The target is a helix-turn-helix transcriptional regulator from Oxalobacteraceae: MTPFSAFLHDFCRSRGMRQKEFASHIGVDPSYLSAIINGRKNSLGNSIAERIEERFTLSEEEKLRLRTAIKFSKMRHQIPAHANPEEYELVCRIMDSLGKLKAAQIKIMNEALKL

The starting binder is an antibody Fv: VH: EVQLVESGGGLVQPGGSLRLSCAASGFTFSYSEMNWVRQAPGKGLEWVGEIANEAFGSTTHYAESVKGRFTISRDDSKNSLYLQMNSLKTEDTAVYYCARLVYDDSDLDDTDYNKDPWGQGTTVTVSS VL: DIVMTQTPLSLSVTPGQPASISCKSSQSLLTDNGYNALNWVLQKPGQSPQRLIYEASNRDSGVPDRFSGSGSGTDFTLKISRVEAEDVGVYYCMQRYDLPTFGQGTKLEIK

Co-folded model of the target and the binder:
């Protein structure tokens, strides 16, 4: 489940809204939205964030969650050209561990990035 | 009634250009992802490309065989889909269809969202 | 790209007899919602393509019940229980899991 899918689920539940109704409010075929949510399409970006913010009144917390969710829902990431060999190895080890990480491991990794 | 009507086909020499149009009616065009599909004479169907609705940035994707040469665009105020074809090759000779190819989802029981309309096609011939 | 492979590519059937067309995909078409993103499309002679079956097994409106779709994951089948003259044409499987791709087509003819 992508962060955007989690955001949308929580948002629709908090507003008493089905995903089909959400699609209608933002002017999108429900089947296309379903494909985005299920990870079958990789089209998330500023345009959908702006459309959601235009068609709904969002709290500042909801706006932050939306922008964060879209940022972290991208399915393709390119390793920057300036990354060193240790960074390449680190990324590959993390990728190999996805789906198997414990919540504590994820928290430690995120806290390590704050140093 | 849902209707898709293609136009703009014709005869063109290799290296030439053509622009195809597709006029849509009977559904909310601006909400829809739209597709171009082609069929070479005596051959099967080949997907050419897609364009998303504006809410998703009108993002396009193309088959490898046409990438860099073909451009899909849309004008929602005119309910129109376009295919700009540049640097045409003889292997681009085909009937070109516009279509709405929905992503299947059984939770969608509304017939407007669970239909795949196709146009009648327009013929492009690339020949010396 | 997801490769769709149909067999047979040509099928000649006596009227009233059954027909079966196989479609295999290079990866699973089973969505997280538990449905298979596979459609069957028929192109009758001189006509535009039209969808017959969606989500592997659901008939579109107006499609006779002699048509049935089955399968899951990577292996799918279209069956016609009793072939009629109006069933002639080319049958395509198409995946809608990702960017659409079509099988090569199966031409159905009457003996």
């Amino acid at each position: 489940m992508t962060p955007f899918s989690a955001f949308l689920h929580d948002f629709c539940r908090s507003r008493g809204m089905r995903q089909k109704e959400f699609a209608s409010h933002i002017g999108v075929d429900p089947s296309y939205l379903s494909a985005i949510i299920n990870g079958r399409k990789n089209s998330l970006g500023n345009s959908i964030a702006e459309r959601i913010e235009e068609r709904f009144t969002l709290s500042e917390e909801e706006k932050l969650r939306l922008r964060t969710a879209i940022k972290f829902s991208k399915m393709r990431h390119q390793i920057p050209a300036h990354a060193n060999p240790e960074e390449y190895e680190l990324v590959c080890r993390i990728m190999d561990s996805l789906g198997k990480l414990k919540a504590a491991q994820i928290k430690i990794m995120n806290e390590a990035l704050k140093l | 009634e849902v209707q898709l009507v293609e136009s703009g086909g014709g005869l063109v020499q290799p290296g030439g250009s053509l622009r195809l149009s597709c006029a849509a009616s009977g559904f909310t065009f601006s909400y829809s992802e739209m597709n171009w599909v082609r069929q070479a004479p005596g051959k099967g169907l080949e997907w050419v490309g897609e364009i998303a609705n504006e809410a998703f940035g009108s993002t396009t994707h193309y088959a490898e065989s046409v990438k860099g040469r073909f451009t899909i665009s849309r004008d929602d105020s005119k309910n129109s889909l376009y295919l700009q074809m540049n640097s045409l090759k003889t292997e681009d000779t085909a009937v070109y269809y516009c279509a709405r190819l929905v992503y299947d989802d059984s939770d969608l029981d509304d017939t407007d969202y669970n239909k795949d309309p196709w146009g009648q096609g327009t013929t492009v011939t690339v020949s010396s | 790209d997801i490769v769709m492979t149909q067999t047979p590519l040509s099928l000649s059937v006596t009227p009233g007899q059954p027909a079966s067309i196989s479609c295999k995909s290079s990866q699973s078409l089973l969505t997280d919602n538990g449905y298979n993103a596979l459609n069957w499309v028929l192109q009758k002679p001189g006509q535009s393509p039209q969808r017959l079956i969606y989500e592997a097994s659901n008939r579109d409106s107006g499609v006779p019940d002699r048509f049935s779709g089955s399968g899951s994951g990577t292996d799918f089948t279209l069956k016609i229980s009793r072939v009629e003259a109006e069933d002639v044409g080319v049958y395509y499987c198409m995946q809608r899991y990702d960017l659409p791709t079509f099988g090569q087509g199966t031409k159905l003819e009457i003996k």

The site covers a helical stretch of the target that includes P30, S31, Y32, A35 and I36, the flanking loops carrying V28, D29, R40 and K41, and a further helix bearing I48 and R51. Target residues have no prefix. Antibody residues take H: or L: for heavy or light, and are numbered sequentially along each chain.

At the start, CDR-H1 lies against G27 to D29, CDR-H2 reaches from V28 across to I48 and R51, CDR-H3 runs from D29 to K41, and the light chain meets R40. All the structures here are computed, and every change in binding is a model's judgement of them, with nothing measured. Each mutant is built on, and compared with, the best design so far: the incumbent.

## Mutant 1: H:E50→D

H:E50→D comes out ahead in the prediction and becomes the incumbent. This CDR-H2 residue forms a salt bridge with K41 both before and after losing a methylene group. The contact changes lie elsewhere: H:R100 pairs with D29, H:Y103 meets Y32 and H:D104 meets S31, while H:D105, H:L108 and H:Y113 let go of S34, S31 and P30, respectively. The shorter acid may let CDR-H3 settle differently while preserving the charge pair.

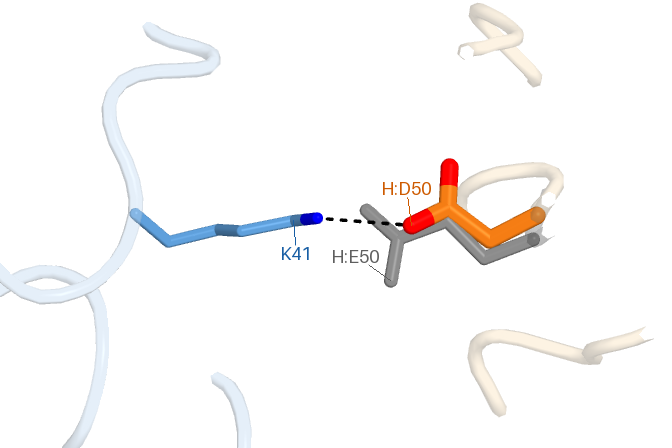
H:E50→D beside K41, with the old side chain in gray, the new one in orange and the target in blue. Each close-up shows one of several predicted models, with close polar atoms joined by dashes; only those that persist from model to model count as bonds in the text.

## Mutant 2: L:A37→L

With L:A37→L, the mutant comes out behind in the prediction and is set aside. In CDR-L1, alanine only grazes R40, whereas leucine is long enough to rest against it. However, the H:R100 salt bridge to D29 disappears, as does the packing of H:Y103 against S31. Those losses plausibly outweigh the local gain in this background.

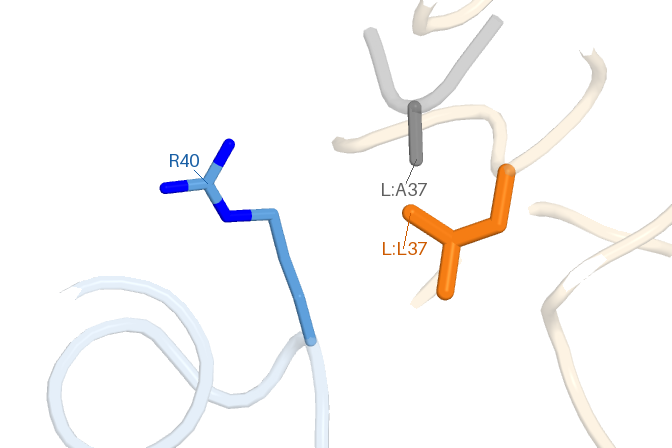
L:A37→L next to the target's R40.

## Mutant 3: H:Y103→F

The prediction puts H:Y103→F behind the incumbent, so tyrosine stays. This CDR-H3 ring lies against S31, Y32 and A35. Without its hydroxyl, it trades packing at S31 for R40 and K41, keeping its backbone hydrogen bond to S31. Among other shifts, H:D105 gains hydrogen bonds to S34 and N38, but H:R100 again loses D29. The cost may lie in this rearrangement more than in the hydroxyl itself.

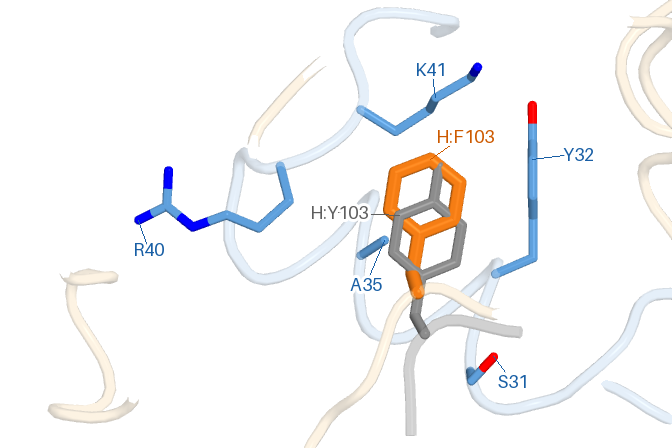
H:Y103→F among target residues S31, Y32, A35, R40 and K41.

## Mutant 4: H:E33→M and H:N53→I

Together, H:E33→M and H:N53→I come out far behind in the prediction, and neither is kept. In the incumbent, H:E33 of CDR-H1 touches Y32 and forms a salt bridge with K41, while H:N53 of CDR-H2 sits against V28 and Y32. The mutant cannot be placed reliably on the target. Methionine removes the charge that paired with K41, a likely cost, but its effect cannot be separated from that of the branched isoleucine.

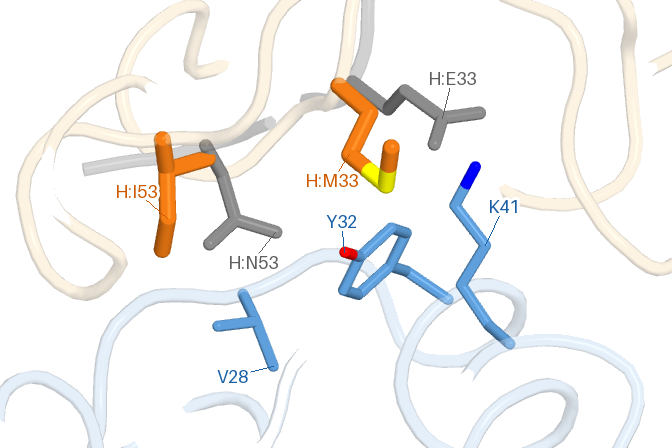
H:E33→M and H:N53→I laid onto the earlier design's pose, with V28, Y32 and K41.

## Mutant 5: H:Y103→E

H:Y103→E falls far behind in the prediction and is dropped. A flexible acid replaces the ring that covered S31, Y32 and A35, and no dependable binding geometry emerges. Although R40 and K41 are close, nearby positive charge apparently does not make a packing position suitable for a carboxylate, which is costly to shield from water.

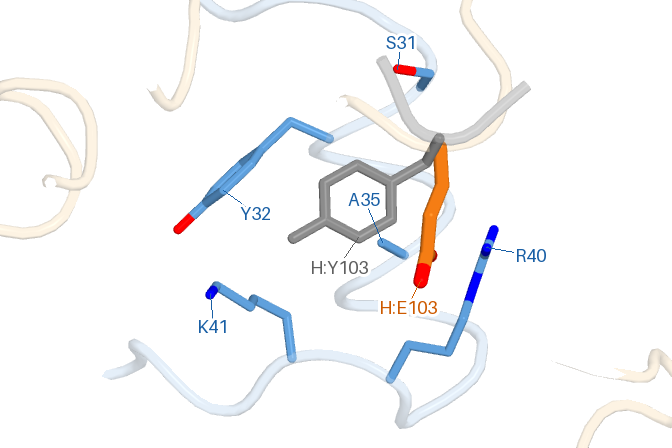
H:Y103→E laid onto the earlier design's pose, near S31, Y32, A35, R40 and K41.

## Mutant 6: H:Y103→I

For H:Y103→I, the predicted result is far behind, leaving the incumbent in place. Isoleucine is hydrophobic, but it is shorter than tyrosine and branches next to the backbone. The modelled complex is too uncertain to show what becomes of the contacts with S31, Y32 and A35. A reasonable inference is that this position benefits from a ring's flat shape and reach.

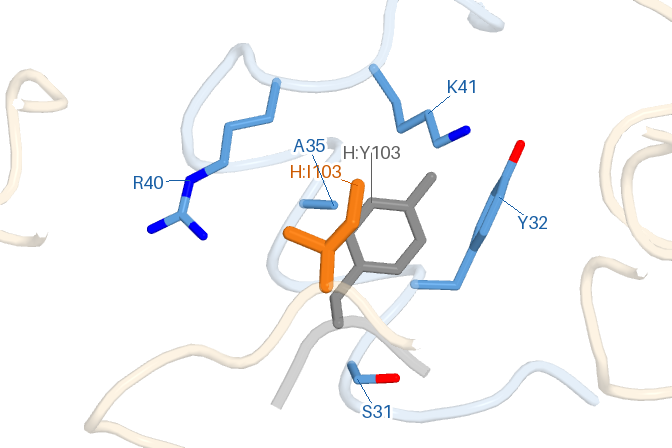
H:Y103→I with target residues S31, Y32, A35, R40 and K41.

## Mutant 7: H:Y31→V, L:N33→Q and L:Y35→H

Combining H:Y31→V, L:N33→Q and L:Y35→H leaves the mutant far behind in the prediction, and all three are discarded. Beforehand, H:Y31 covers G27 and V28, with a backbone-to-backbone hydrogen bond to D29. In CDR-L1, L:N33 hydrogen-bonds to N38 and the backbone of I37, and L:Y35 leans on N38 and R40. The mutant has no trustworthy pose. Disturbing both flanks of the site may be too much, though no single mutation can be blamed.

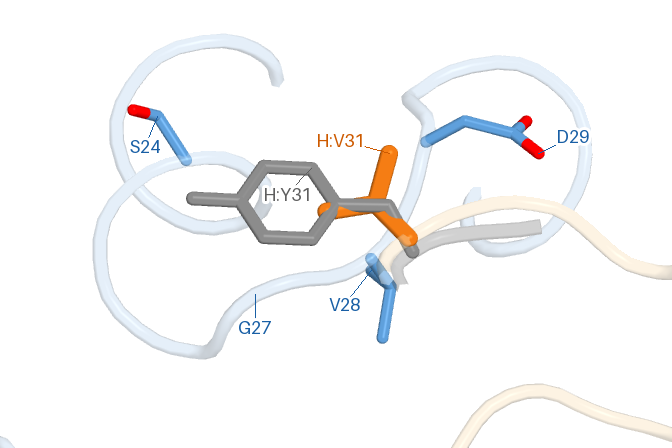
H:Y31→V beside S24, G27, V28 and D29.

## Mutant 8: H:N53→P, H:D104→V and L:A37→L

Combining H:N53→P, H:D104→V and L:A37→L brings the mutant out ahead in the prediction, and all three carry forward. Proline keeps the contacts with V28 and Y32 and may stiffen CDR-H2. H:V104 leaves S31 and just brushes R40, while L:L37 rests against R40. Elsewhere, H:D105 regains its hydrogen bond to S34, H:L108 returns to S31, and H:D107 no longer sits near the like-charged D29.

Relief of that repulsion could contribute, but the credit belongs to the set. L:A37→L alone came out behind, so a mutation that loses singly can still be part of a favored combination.

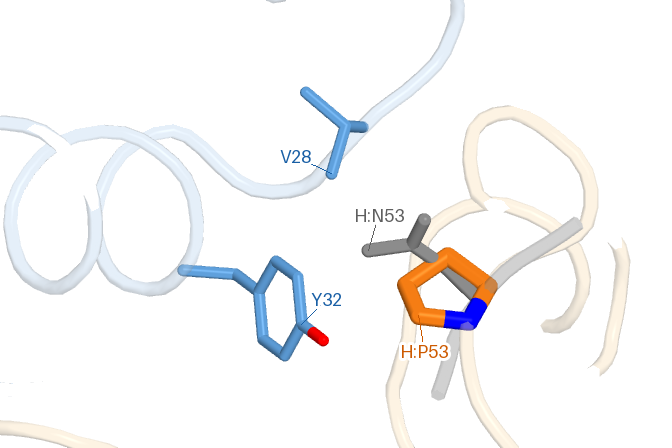
H:N53→P with the target's V28 and Y32.

## Mutant 9: H:P53→K

H:P53→K lands far behind in the prediction, so proline remains. Its compact ring fits against V28 and Y32, whereas the lysine mutant finds no convincing placement. A long, charged side chain probably lacks both room and water on this largely nonpolar surface, which accommodates the smaller asparagine and proline.

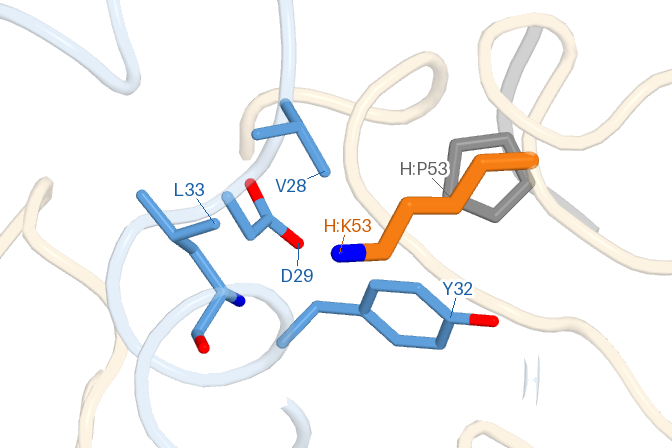
H:P53→K laid onto the earlier design's pose, with V28, D29, Y32 and L33 of the target.

## Mutant 10: H:S32→H and H:F56→S

The pair H:S32→H and H:F56→S comes out behind in the prediction and is not retained. In CDR-H1, histidine preserves serine's hydrogen bond to D29 and adds packing there. In CDR-H2, H:F56 had nestled among V28, Y32, I36 and I48, where serine offers only a hydrogen bond to Y32. H:P53 also loses V28. Uncovering this hydrophobic patch seems the likelier cause, although neither mutation is tested alone.

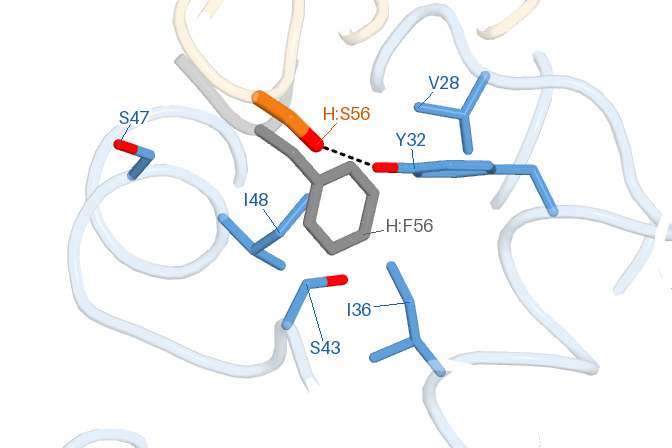
H:F56→S amid V28, Y32, I36, S43, S47 and I48.

## Mutant 11: H:P53→F, H:F56→T and L:Y35→F

With H:P53→F, H:F56→T and L:Y35→F, the design comes out far behind in the prediction, and the incumbent stands. Its pose is too uncertain for new contacts to be read. The old ones suggest that a bulky ring at H:53 could crowd V28 and Y32, while threonine at H:56 is too short to span the hydrophobic patch. The effect of removing the L:Y35 hydroxyl near R40 is unresolved.

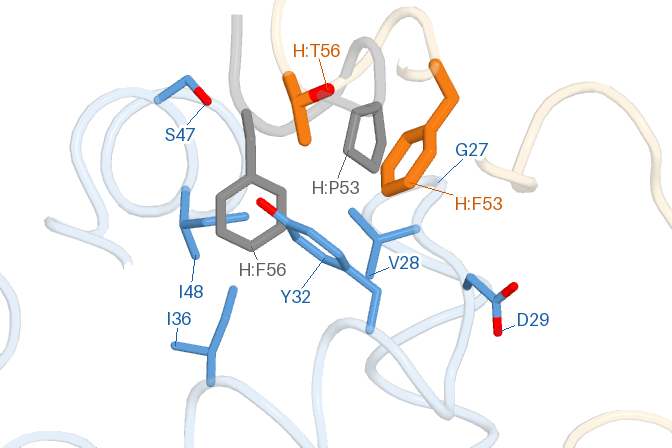
H:P53→F and H:F56→T with G27, V28, D29, Y32, I36, S47 and I48.

## Mutant 12: H:Y103→F and L:E55→D

The prediction places H:Y103→F with L:E55→D ahead, making this the new incumbent. Phenylalanine keeps the contacts that tyrosine now makes with A35 and K41, and adds R40. In CDR-L2, the shorter acid retains its salt bridge to R40 but stops packing against it. H:Y113 gains a backbone hydrogen bond to S31, although L:R96 comes near the like-charged K41.

The ring and the acid may share R40 more comfortably this way. Since H:Y103→F lost in mutant 3, its value may depend on its partner or on the intervening mutations, or the gain may come from L:E55→D.

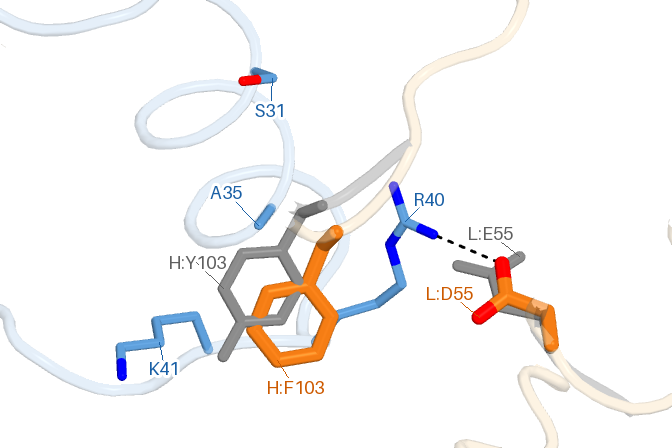
H:Y103→F and L:E55→D around S31, A35, R40 and K41.

## Mutant 13: H:Y31→P, H:F56→G and H:Y113→S

H:Y31→P, H:F56→G and H:Y113→S together come out far behind in the prediction and are rejected. Proline holds the backbone hydrogen bond to D29 but loses G27. Glycine vacates the hydrophobic patch, merely skimming Y32 and S47. Serine in CDR-H3 keeps P30 but gives up D29 and the hydrogen bond to S31. Each mutation removes an aromatic ring, and the combined loss of packing probably explains the large drop.

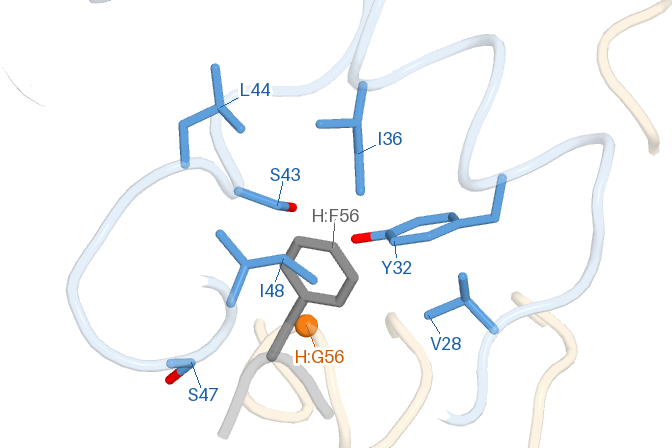
H:F56→G with target residues V28, Y32, I36, S43, L44, S47 and I48.

## Mutant 14: H:F56→W, L:T31→G and L:Y35→L

The mutant carrying H:F56→W, L:T31→G and L:Y35→L comes out behind in the prediction and goes no further. Tryptophan keeps phenylalanine's contacts, reaches I26 and hydrogen-bonds to the backbone of S43. Meanwhile CDR-L1 loosens: L:G31 loses a glancing contact with G39, L:L35 leaves N38 and scarcely reaches R40, and L:N33 loses its hydrogen bond to N38. These losses may mask a useful tryptophan, but the combination cannot establish that.

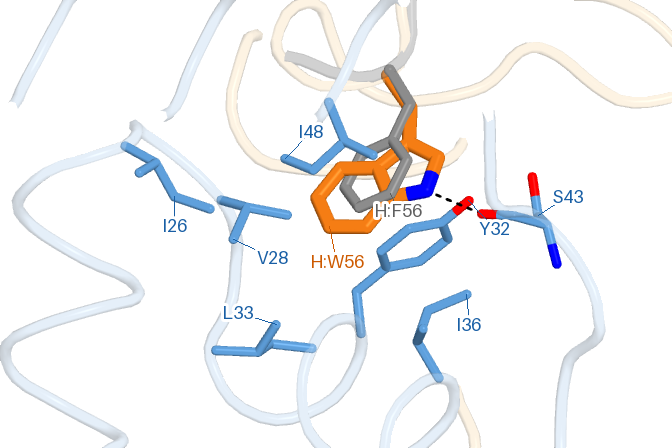
H:F56→W among the target's I26, V28, Y32, L33, I36, S43 and I48.

## Mutant 15: H:F103→I

H:F103→I comes out behind in the prediction, so phenylalanine is retained. Both side chains touch A35, R40 and K41, and the only contact lost is between L:Y35 and N38. The contacts explain little here, but the result agrees with mutant 6 in suggesting that a flat ring fits better than a branched chain.

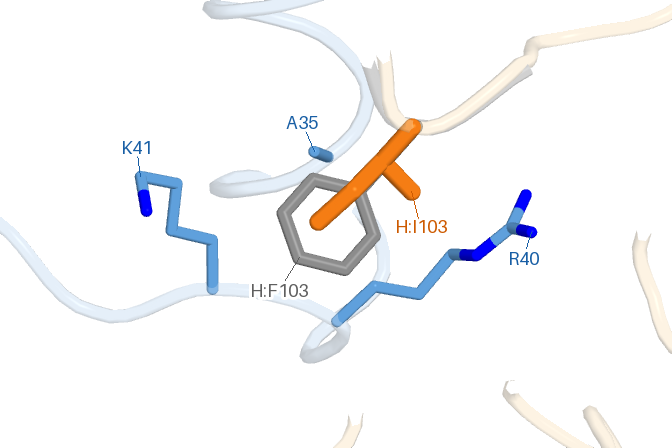
H:F103→I beside A35, R40 and K41.

## Mutant 16: L:N33→G and L:D55→E

L:N33→G with L:D55→E comes out about level in the prediction, and the incumbent is unchanged. Glycine gives up the hydrogen bond to the backbone of N38, glutamate maintains the salt bridge with R40, and H:D105 picks up contact with S31. Either that hydrogen bond and the acid's length matter little here, or the changes offset each other.

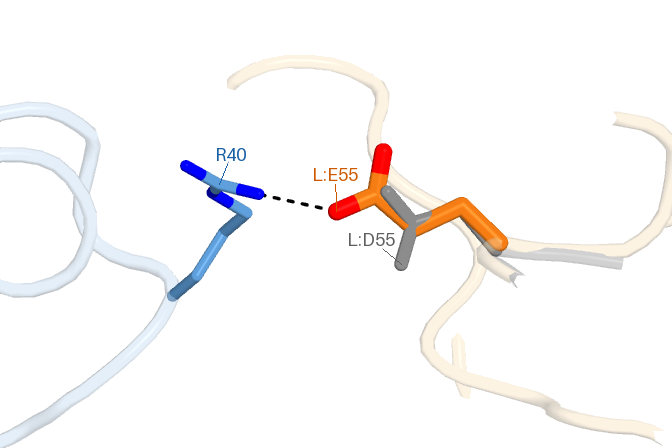
L:D55→E next to the target's R40.

## Mutant 17: H:Y31→Q and H:L108→F

In the prediction, H:Y31→Q with H:L108→F comes out behind, and neither is adopted. Glutamine retains tyrosine's contacts with G27, V28 and D29, including the backbone hydrogen bond. In CDR-H3, phenylalanine adds S34 to leucine's P30 and S31, while L:Y35 loses N38. These small differences give no clear explanation, and touching the same residues need not mean fitting them equally well.

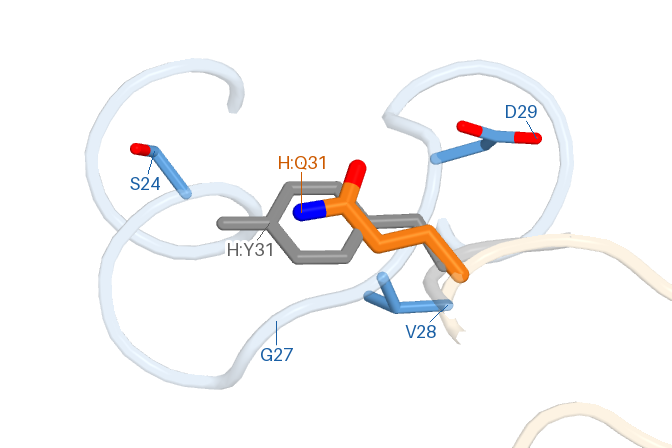
H:Y31→Q beside S24, G27, V28 and D29.

## The best design

Mutant 12 is the overall best, far ahead of the starting design in the prediction: VH: EVQLVESGGGLVQPGGSLRLSCAASGFTFSYSEMNWVRQAPGKGLEWVGDIAPEAFGSTTHYAESVKGRFTISRDDSKNSLYLQMNSLKTEDTAVYYCARLVFVDSDLDDTDYNKDPWGQGTTVTVSS VL: DIVMTQTPLSLSVTPGQPASISCKSSQSLLTDNGYNLLNWVLQKPGQSPQRLIYDASNRDSGVPDRFSGSGSGTDFTLKISRVEAEDVGVYYCMQRYDLPTFGQGTKLEIK

It carries H:E50→D, H:N53→P, H:Y103→F, H:D104→V, L:A37→L and L:E55→D, and its interface is modelled with confidence.

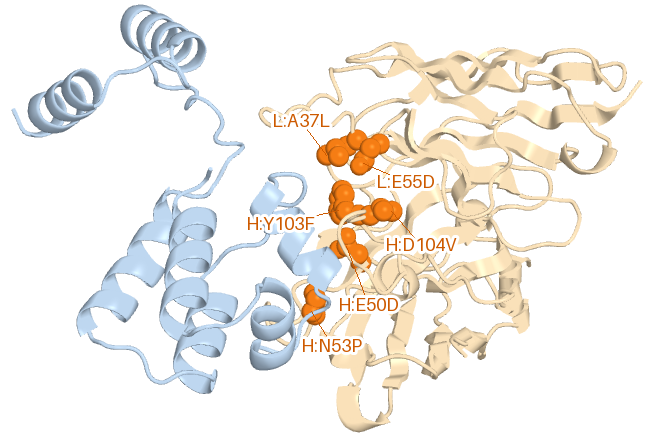
The whole final complex, with the target in pale blue, the binder in pale orange and the side chains that differ from the start as orange spheres.

## What this target wants from a binder

The predictions favor an aromatic ring at H:56 over the patch formed by V28, Y32, I36 and I48, with a compact residue such as proline beside it at H:53. They also favor a ring at H:103, against A35, R40 and K41, where the choice between tyrosine and phenylalanine appears to depend on context. Rings at H:31, H:113 and L:35 cover the edges, although the evidence for these comes only from combined mutations.

Around this packing, the favored designs meet the target's basic residues with acids: H:E33 for K41, H:E54 for R51, and aspartate or glutamate at L:55 for R40. Aspartate is preferred to glutamate at H:50, even though its early salt bridge is not among the final contacts. Hydrogen bonds from H:S32 and the H:Y31 backbone hold D29, and H:D105 bonds to S34.

The predictions disfavor lysine at H:53, glutamate or isoleucine at H:103, and every tested combination that shrinks H:56. They favor keeping the nonpolar surfaces covered with well-fitting rings and placing charges where they can pair without displacing that packing.